Mutating a minibinder against a Patescibacteria response regulator

Target sequence: MKYKILLVEDDKFLSSMYAHKLSKEDVFEVKLATTGAAGLSLALEWQPDLILLDIFLPEVDGLTILKKIREEKTIQQPAIIMLTNLDEKEQIDTALQYNVDDYLIKAHFLPNEVINKVKAALKKKFASPRISSHSAL

Starting binder sequence: SREELLRLYREIARLFPDNEEMHYVVETILAAEPDDERVARAFRYLIEQHGGGVTEERIIRTAESFVEFFEELAEEQ

Predicted structure:
């Protein structure tokens, strides 16, 4: 069983790089959305386990998408990690209000470090308190 | 375009004068990825980090991760 990872990123280079890196993980199934509208549609219809979400997106920004996903009552709520170049307190505080699992400023994290953050968020979200990744199960 | 790529290459050289490590990484990117548009986008990102106040050390490490990505793509062909 693979974890479903949705990457919402409009930059053609960064999106291809992150999607490539994520897809090298055998435990991930990866989909890419290059617009906010496509990202929201996939979040609701494909119901990923985790979303990597940029804020600067064409048409609909990522904070608006975050709010719409968190307000949706008909889906299993995903883990959400903001992956963006915006580092202002206002945007960070807004994201935290909507219960993001992490907020990563792209300039501060190498691609492998982003992958490790994704794994950590999935482990926290889907591991029961009685089961851990260090178990011999 | 080729012209845009050369402009971005020269801009990196201007922003990182005498930085042998940065020069090496940039040349390695050019050698690894033949698609000029993809390289130009990578170079634009590195320049934007410099303008945003990211340290030269961090930018070089980011560029090194781009080398890894481009080399992996080349091996998959």
């Amino acid at each position: 069983m693979k974890y479903k990872i949705l990457l919402v990123e409009d930059d053609k280079f960064l999106s291809s790089m992150y999607a490539h890196k994520l897809s090298k993980e055998d435990v991930f199934e990866v989909k890419l959305a290059t617009t906010g509208a496509a990202g929201l549609s996939l979040a609701l219809e494909w119901q990923p386990d985790l979303i990597l979400l940029d804020i600067f997106l064409p048409e609909v920004d990522g904070l608006t998408i975050l709010k719409k996903i968190r307000e949706e009552k008909t889906i299993q709520q995903p883990a959400i990690i903001m992956l963006t170049n915006l580092d202002e307190k206002e945007q960070i505080d807004t994201a935290l209000q909507y219960n993001v699992d992490d907020y990563l400023i792209k300039a501060h994290f190498l691609p492998n470090e982003v992958i490790n953050k994704v794994k950590a968020a999935l482990k926290k979200k889907f591991a029961s308190p009685r089961i851990s990744s260090h178990s011999a199960l | 375009s080729r012209e845009e790529l050369l402009r971005l290459y020269r801009e990196i050289a201007r922003l990182f004068p005498d930085n042998e490590e940065m020069h090496y990484v940039v040349e390695t990117i050019l050698a690894a990825e033949p698609d000029d548009e993809r390289v130009a986008r990578a170079f634009r990102y590195l320049i934007e980090q410099h303008g945003g106040g990211v340290t030269e050390e961090r930018i070089i490490r980011t560029a090194e991760s781009f080398v890894e990505f481009f080399e992996e793509l080349a091996e998959e062909q």

The target was a two-component transcriptional regulator of the winged helix family, from the Patescibacteria group. The site combined a helical stretch, Lys12 to Lys24, with the helix and loop residues from Lys106 to Glu113. The 77-residue binder faced it mainly with helices 3 and 4. Every structure and outcome here came from a prediction, and none was measured. Mutations always refer to the binder, and each trial was built on and compared with the best design so far, called the working design.

1. Tyr45Leu, Phe66Leu and Phe70Leu replaced three aromatic residues. Tyr45 had rested on target Leu14, Phe66 on target Phe13 and Met17, and Phe70 on target Phe13. The variant scored far below the starting design and yielded no reliable pose. Shrinking all three at once may have left this hydrophobic patch poorly covered.

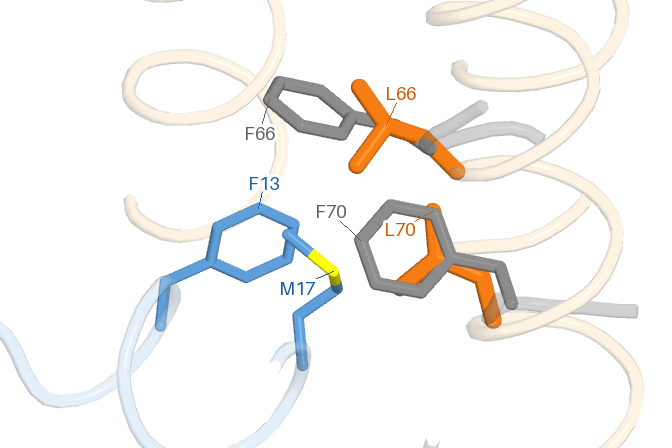
Phe66Leu and Phe70Leu near target Phe13 and Met17, with old side chains gray, new ones orange and target residues blue. Only one of the repeated predictions is pictured each time, with dashes for its possible hydrogen bonds; the description keeps to bonds found in a majority of the models.

2. Ser65Gln lengthened a helix 4 residue that lay against target Pro111. It was predicted to stabilize the complex and entered the working design. Gln65 kept that contact and hydrogen bonded to target Asn112, including its backbone, while binder Gln49 and Arg58 gained bonds to the backbone of target Ala107 and His108. The longer side chain probably reached polar partners that serine could not.

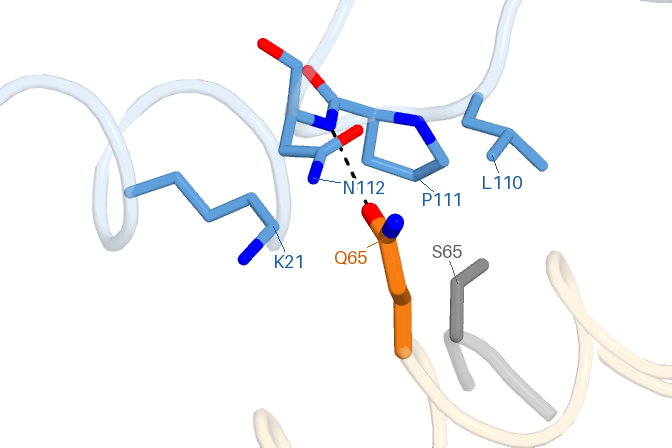
Ser65Gln with target Leu110, Pro111 and Asn112.

3. Arg41Gly and Arg61Ala removed two arginines. Arg41 had paired with target Asp11 and leaned on target Phe13, and Arg61 had lain against target Leu110. The pair was predicted to be beneficial and was kept. Gly41 only grazed target Phe13, Ala61 still met target Leu110, and binder Asp35 and Glu37 engaged target Lys12, the former through a salt bridge. Removing positive charge near that lysine may have helped, though neither mutation was tried alone.

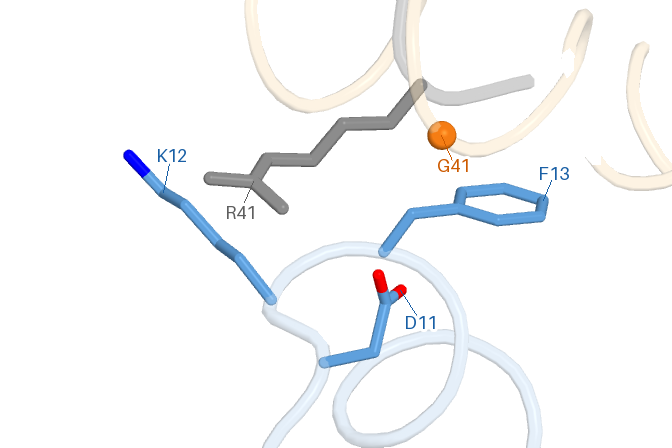
Arg41Gly with target Asp11, Lys12 and Phe13.

4. Gln49Phe and Thr62Lys came next. Gln49 had hydrogen bonded to the backbone of target Ala107, while Thr62 had brushed target Leu110 and Pro111. The variant scored below the working design. Lys62 bonded to the backbone of target Lys106 and Phe109, but Phe49 could only pack on target Ala107, and binder Glu37 left target Lys12. The new bonds apparently did not offset the other changes.

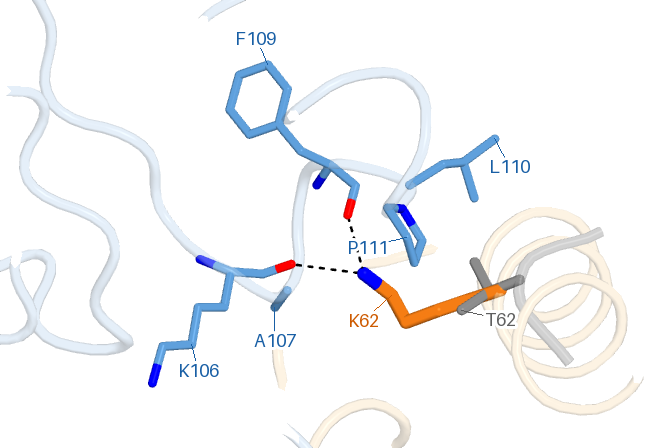
Thr62Lys with target Lys106, Phe109 and Leu110.

5. Asp36Pro changed a helix 3 residue with no lasting target contact. It was predicted to be neutral and was not kept. Pro36 also stayed clear of the target, and a new hydrogen bond from binder Glu48 to target Asn85 brought no evident gain.

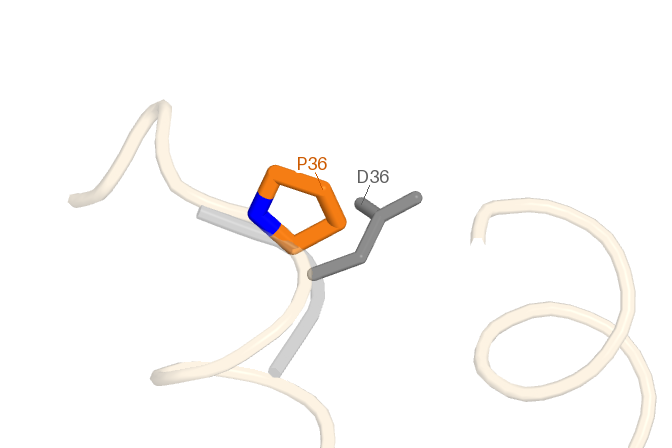
Asp36Pro, with no target residue close enough to draw.

6. Glu37Asp, Val54Ile and Val67Leu were three conservative mutations. Glu37 had packed against target Lys12, loop residue Val54 had skimmed target Ala107, and Val67 had no stable contact. The set was predicted to be advantageous and became the working design. Asp37 drew back from target Lys12, Ile54 lightly touched target Ala107 and His108, and Leu67 remained off the interface. Binder Arg38 now lay on target Phe13 and hydrogen bonded to target Ser16, so the gain may have been indirect.

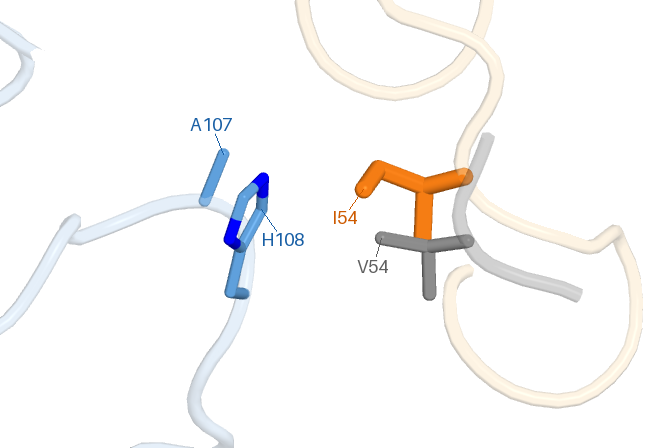
Val54Ile with target Ala107 and His108.

7. Gln49Phe, this time alone, replaced the amide that bonded to the backbone of target Ala107. It was predicted to be deleterious. Phe49 still touched that alanine without the bond, and binder Glu76 gained a salt bridge to target Lys24. A bulky, nonpolar ring probably fitted poorly beside this exposed backbone.

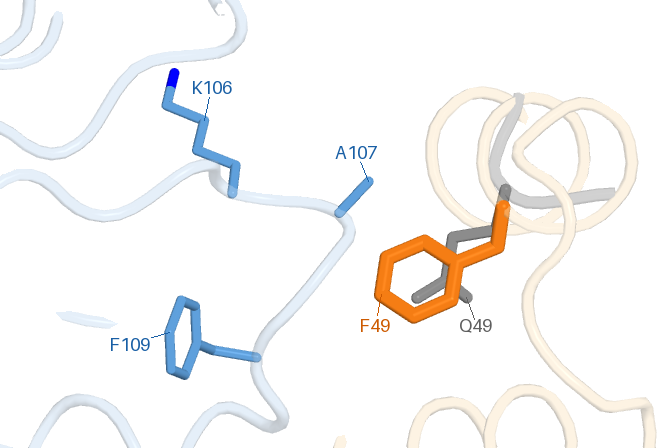
Gln49Phe with target Lys106, Ala107 and Phe109.

8. Ala42Gln, Leu73His and Glu76Lys were combined. Ala42 had sat against target Phe13, Leu73 had grazed target His20, and Glu76 had grazed target His20 and Lys24. The variant was predicted to be severely damaging, and its placement was uncertain. Glutamine may have crowded the hydrophobic patch, and Lys76 may have repelled target Lys24.

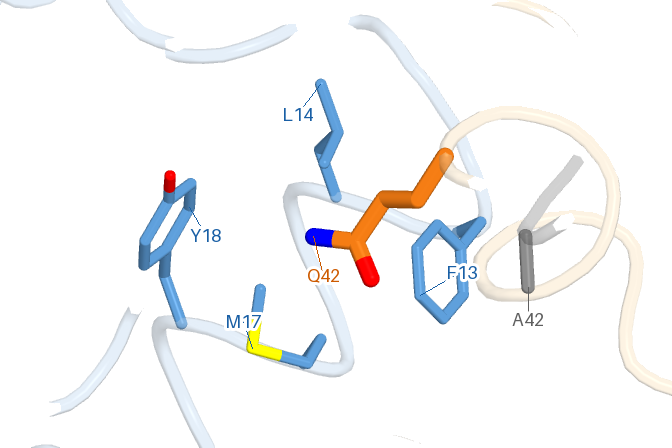
Ala42Gln, laid onto the earlier design's pose, with target Phe13, Leu14, Met17 and Tyr18.

9. Asp35Tyr and Glu72Tyr replaced two acids, the first paired with target Lys12 and the second hydrogen bonded to target His20. The result scored below the working design. Tyr35 made no consistent contact, Tyr72 merely packed on the histidine, and binder Arg38 lost its bond to target Ser16. Losing these polar links was the likely cost.

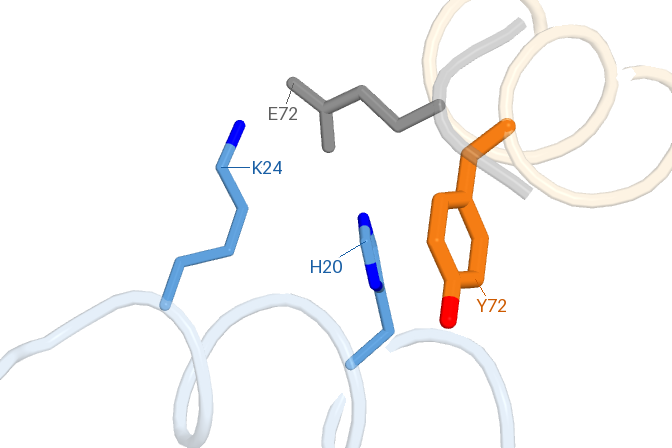
Glu72Tyr with target His20 and Lys24.

10. Arg58Met and Glu68Gly altered helix 4. Arg58 had paired with target Glu113 and bonded to the backbone of target His108, and Glu68 had paired with target Lys21. The mutations were predicted to destabilize the complex greatly, leaving no dependable pose. Neither new residue could form a salt bridge, and glycine may also have loosened the helix.

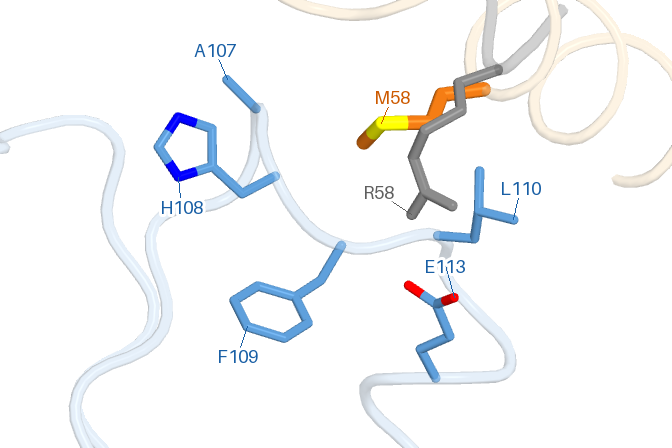
Arg58Met with target His108, Leu110 and Glu113.

11. Ala42His and Gln65Asp changed the alanine against target Phe13 and the glutamine that met target Pro111 and Asn112. The variant scored far below the working design and could not be placed with confidence. Aspartate may have been too short to reach the asparagine. This was also the second large drop involving a bigger residue at position 42, which suggested limited room there.

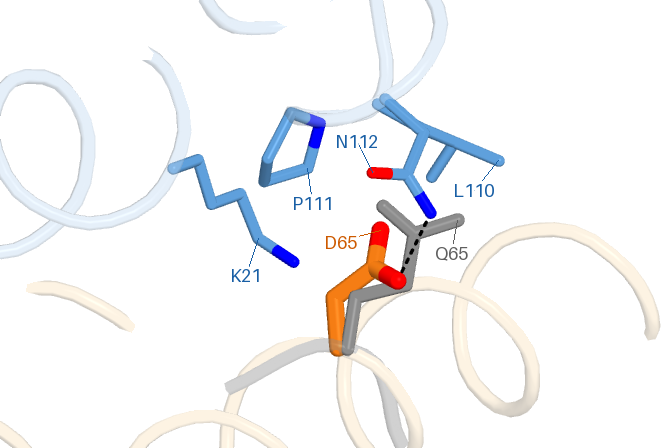
Gln65Asp with target Lys21, Pro111 and Asn112.

12. Phe66Tyr added a hydroxyl to a ring that contacted target Phe13, Met17 and Pro111. It was predicted to be tolerated, without benefit, and was set aside. Tyr66 kept all three contacts, and its hydroxyl apparently found no target partner.

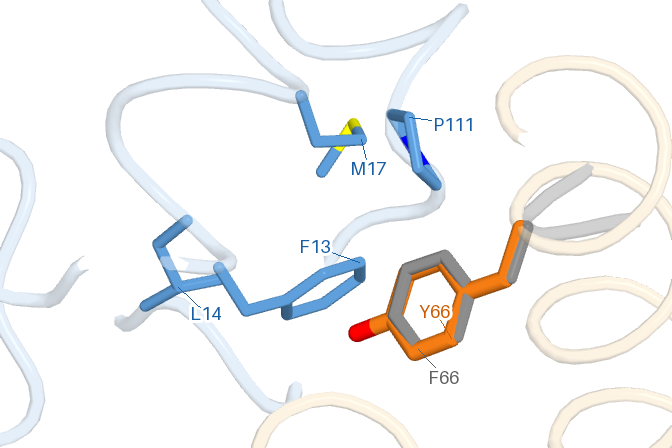
Phe66Tyr with target Phe13, Met17 and Pro111.

13. Leu15Arg placed a charge in helix 1, where leucine had no regular target contact. The variant scored level with the working design and was not adopted. Arg15 was likewise away from the interface, which probably explained the indifference.

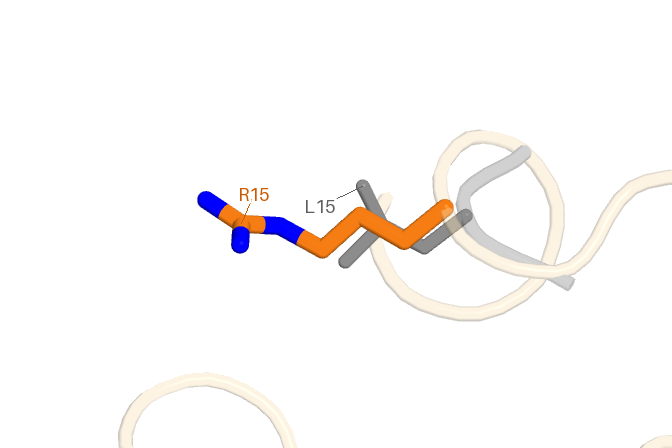
Leu15Arg, with no target residue near enough to show.

14. Arg38Val, Phe70Leu and Leu73Ala shortened three side chains. Arg38 and Phe70 had both rested on target Phe13, Arg38 had bonded to target Ser16, and Leu73 had brushed target His20. The set was predicted to be damaging. Val38 and Leu70 still reached the phenylalanine, but the serine bond and the light histidine contact disappeared. Those losses and thinner packing plausibly outweighed a new bond from binder Tyr45 to the backbone of target Phe109.

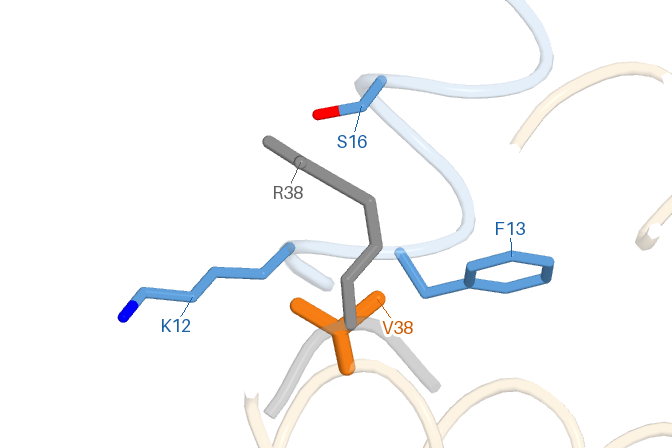
Arg38Val with target Lys12, Phe13 and Ser16.

15. Gln65Glu, Phe66Ser and Glu75Arg all lay in helix 4. Gln65 had engaged target Pro111 and Asn112, Phe66 had covered target Phe13, Met17 and Pro111, and Glu75 had no lasting contact. The combination was predicted to be neutral and was not retained. Glu65 bonded to target Asn112 and added a salt bridge to target Lys21, while Ser66 touched only target Phe13 and Arg75 stayed free. Binder Arg44 paired with target Asp11, but binder Tyr45 and Gln49 lost their bonds to the target backbone. Gains and losses may have cancelled.

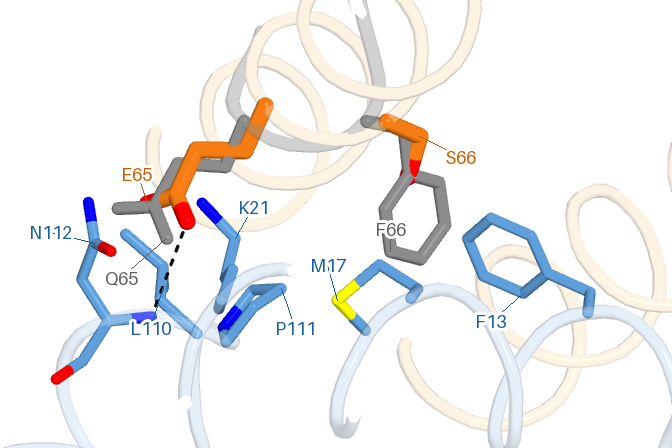
Gln65Glu and Phe66Ser with target Phe13, Met17, Lys21, Pro111 and Asn112.

16. Phe69Ile and Glu76Pro replaced a ring spanning target Phe13, Ser16, Met17 and His20 and an acid lightly touching target His20 and Lys24. The pair was predicted to be strongly deleterious. Ile69 met only target Met17 and Lys21, Pro76 made no stable contact, and binder Arg38 lost its bond to target Ser16. Isoleucine probably could not cover the ring's broad footprint, although proline may also have disturbed the helix end.

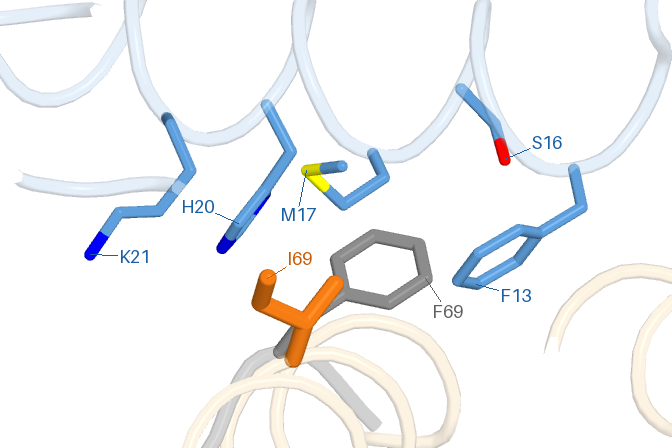
Phe69Ile with target Phe13, Ser16, Met17, His20 and Lys21.

17. Gln49Thr and Leu73Glu changed the residue bonded to the backbone of target Ala107 and one that skimmed target His20. They were predicted to be tolerated but offered no gain and were dropped. Both new residues touched those partners only faintly, and binder Glu76 paired with target Lys24. Since the backbone bond was lost here too, the penalty for Phe49 may have owed more to its bulk.

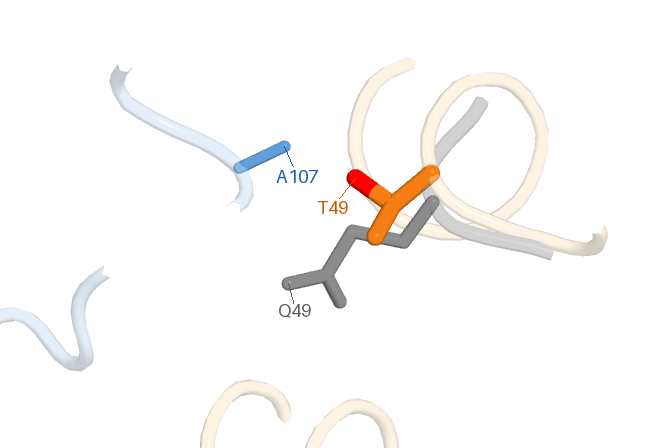
Gln49Thr with target Ala107.

18. Tyr45Ile replaced a helix 3 residue that packed on target Leu14 and Lys106 and bonded to the lysine's backbone. It scored about the same as the working design, which stayed unchanged. Ile45 nestled against target Phe13 and Leu14, suggesting that hydrophobic packing could substitute for the ring and its bond.

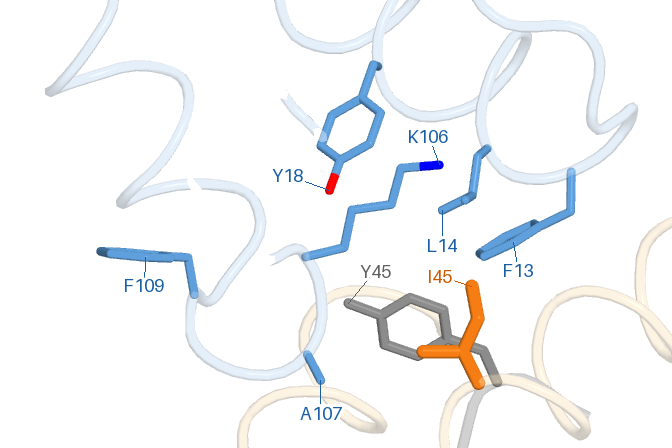
Tyr45Ile with target Phe13, Leu14 and Lys106.

19. Thr62Ser removed a methyl group from a residue at the fringe of target Leu110. It was predicted to be neutral and was not carried forward. Ser62 made the same slight contact, so the methyl probably contributed little.

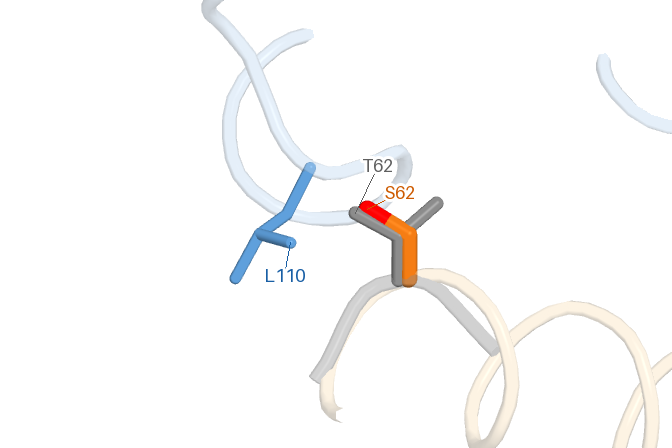
Thr62Ser with target Leu110.

The best design emerged from trial 6 and carried Glu37Asp, Arg41Gly, Val54Ile, Arg61Ala, Ser65Gln and Val67Leu. It scored far above the start, with a confidently predicted interface.

Final binder sequence: SREELLRLYREIARLFPDNEEMHYVVETILAAEPDDDRVAGAFRYLIEQHGGGITEERIIATAEQFLEFFEELAEEQ

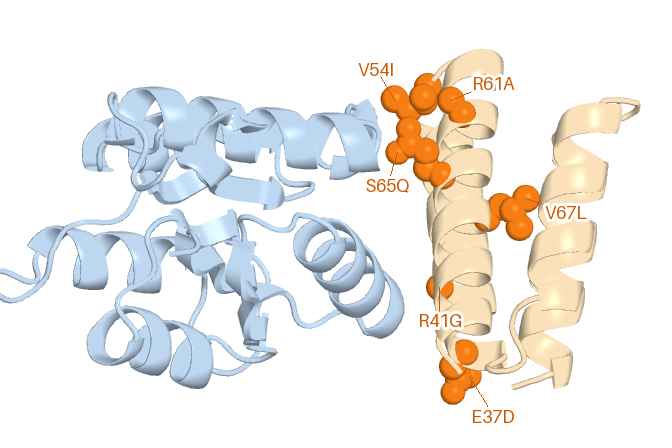
The final complex, with the target pale blue, the binder pale orange and side chains that differ from the start as orange spheres.

The predictions favored a hydrophobic center over target Phe13, Leu14 and Met17, with a small residue at binder position 42 and phenylalanine at 69 and 70, although these preferences came from combined mutations. Position 45 accepted tyrosine or isoleucine. Position 66 accepted tyrosine, and even serine alongside Glu65 and Arg75.

Around that center, they favored polar side chains matched to the target. The clearest case was a long one at binder position 65 reaching target Asn112, with glutamine the only mutation to help on its own. Binder Asp35, Glu68 and Glu72 supplied acids for target Lys12, Lys21 and His20, while binder Arg38 served target Ser16 and binder Arg58 served target His108 and Glu113. Small residues were preferred to arginines at 41 and 61, as a pair. The predictions argued against phenylalanine at 49, and against combinations that enlarged Ala42, replaced Phe69, shrank several aromatics to leucine or stripped the charged rim.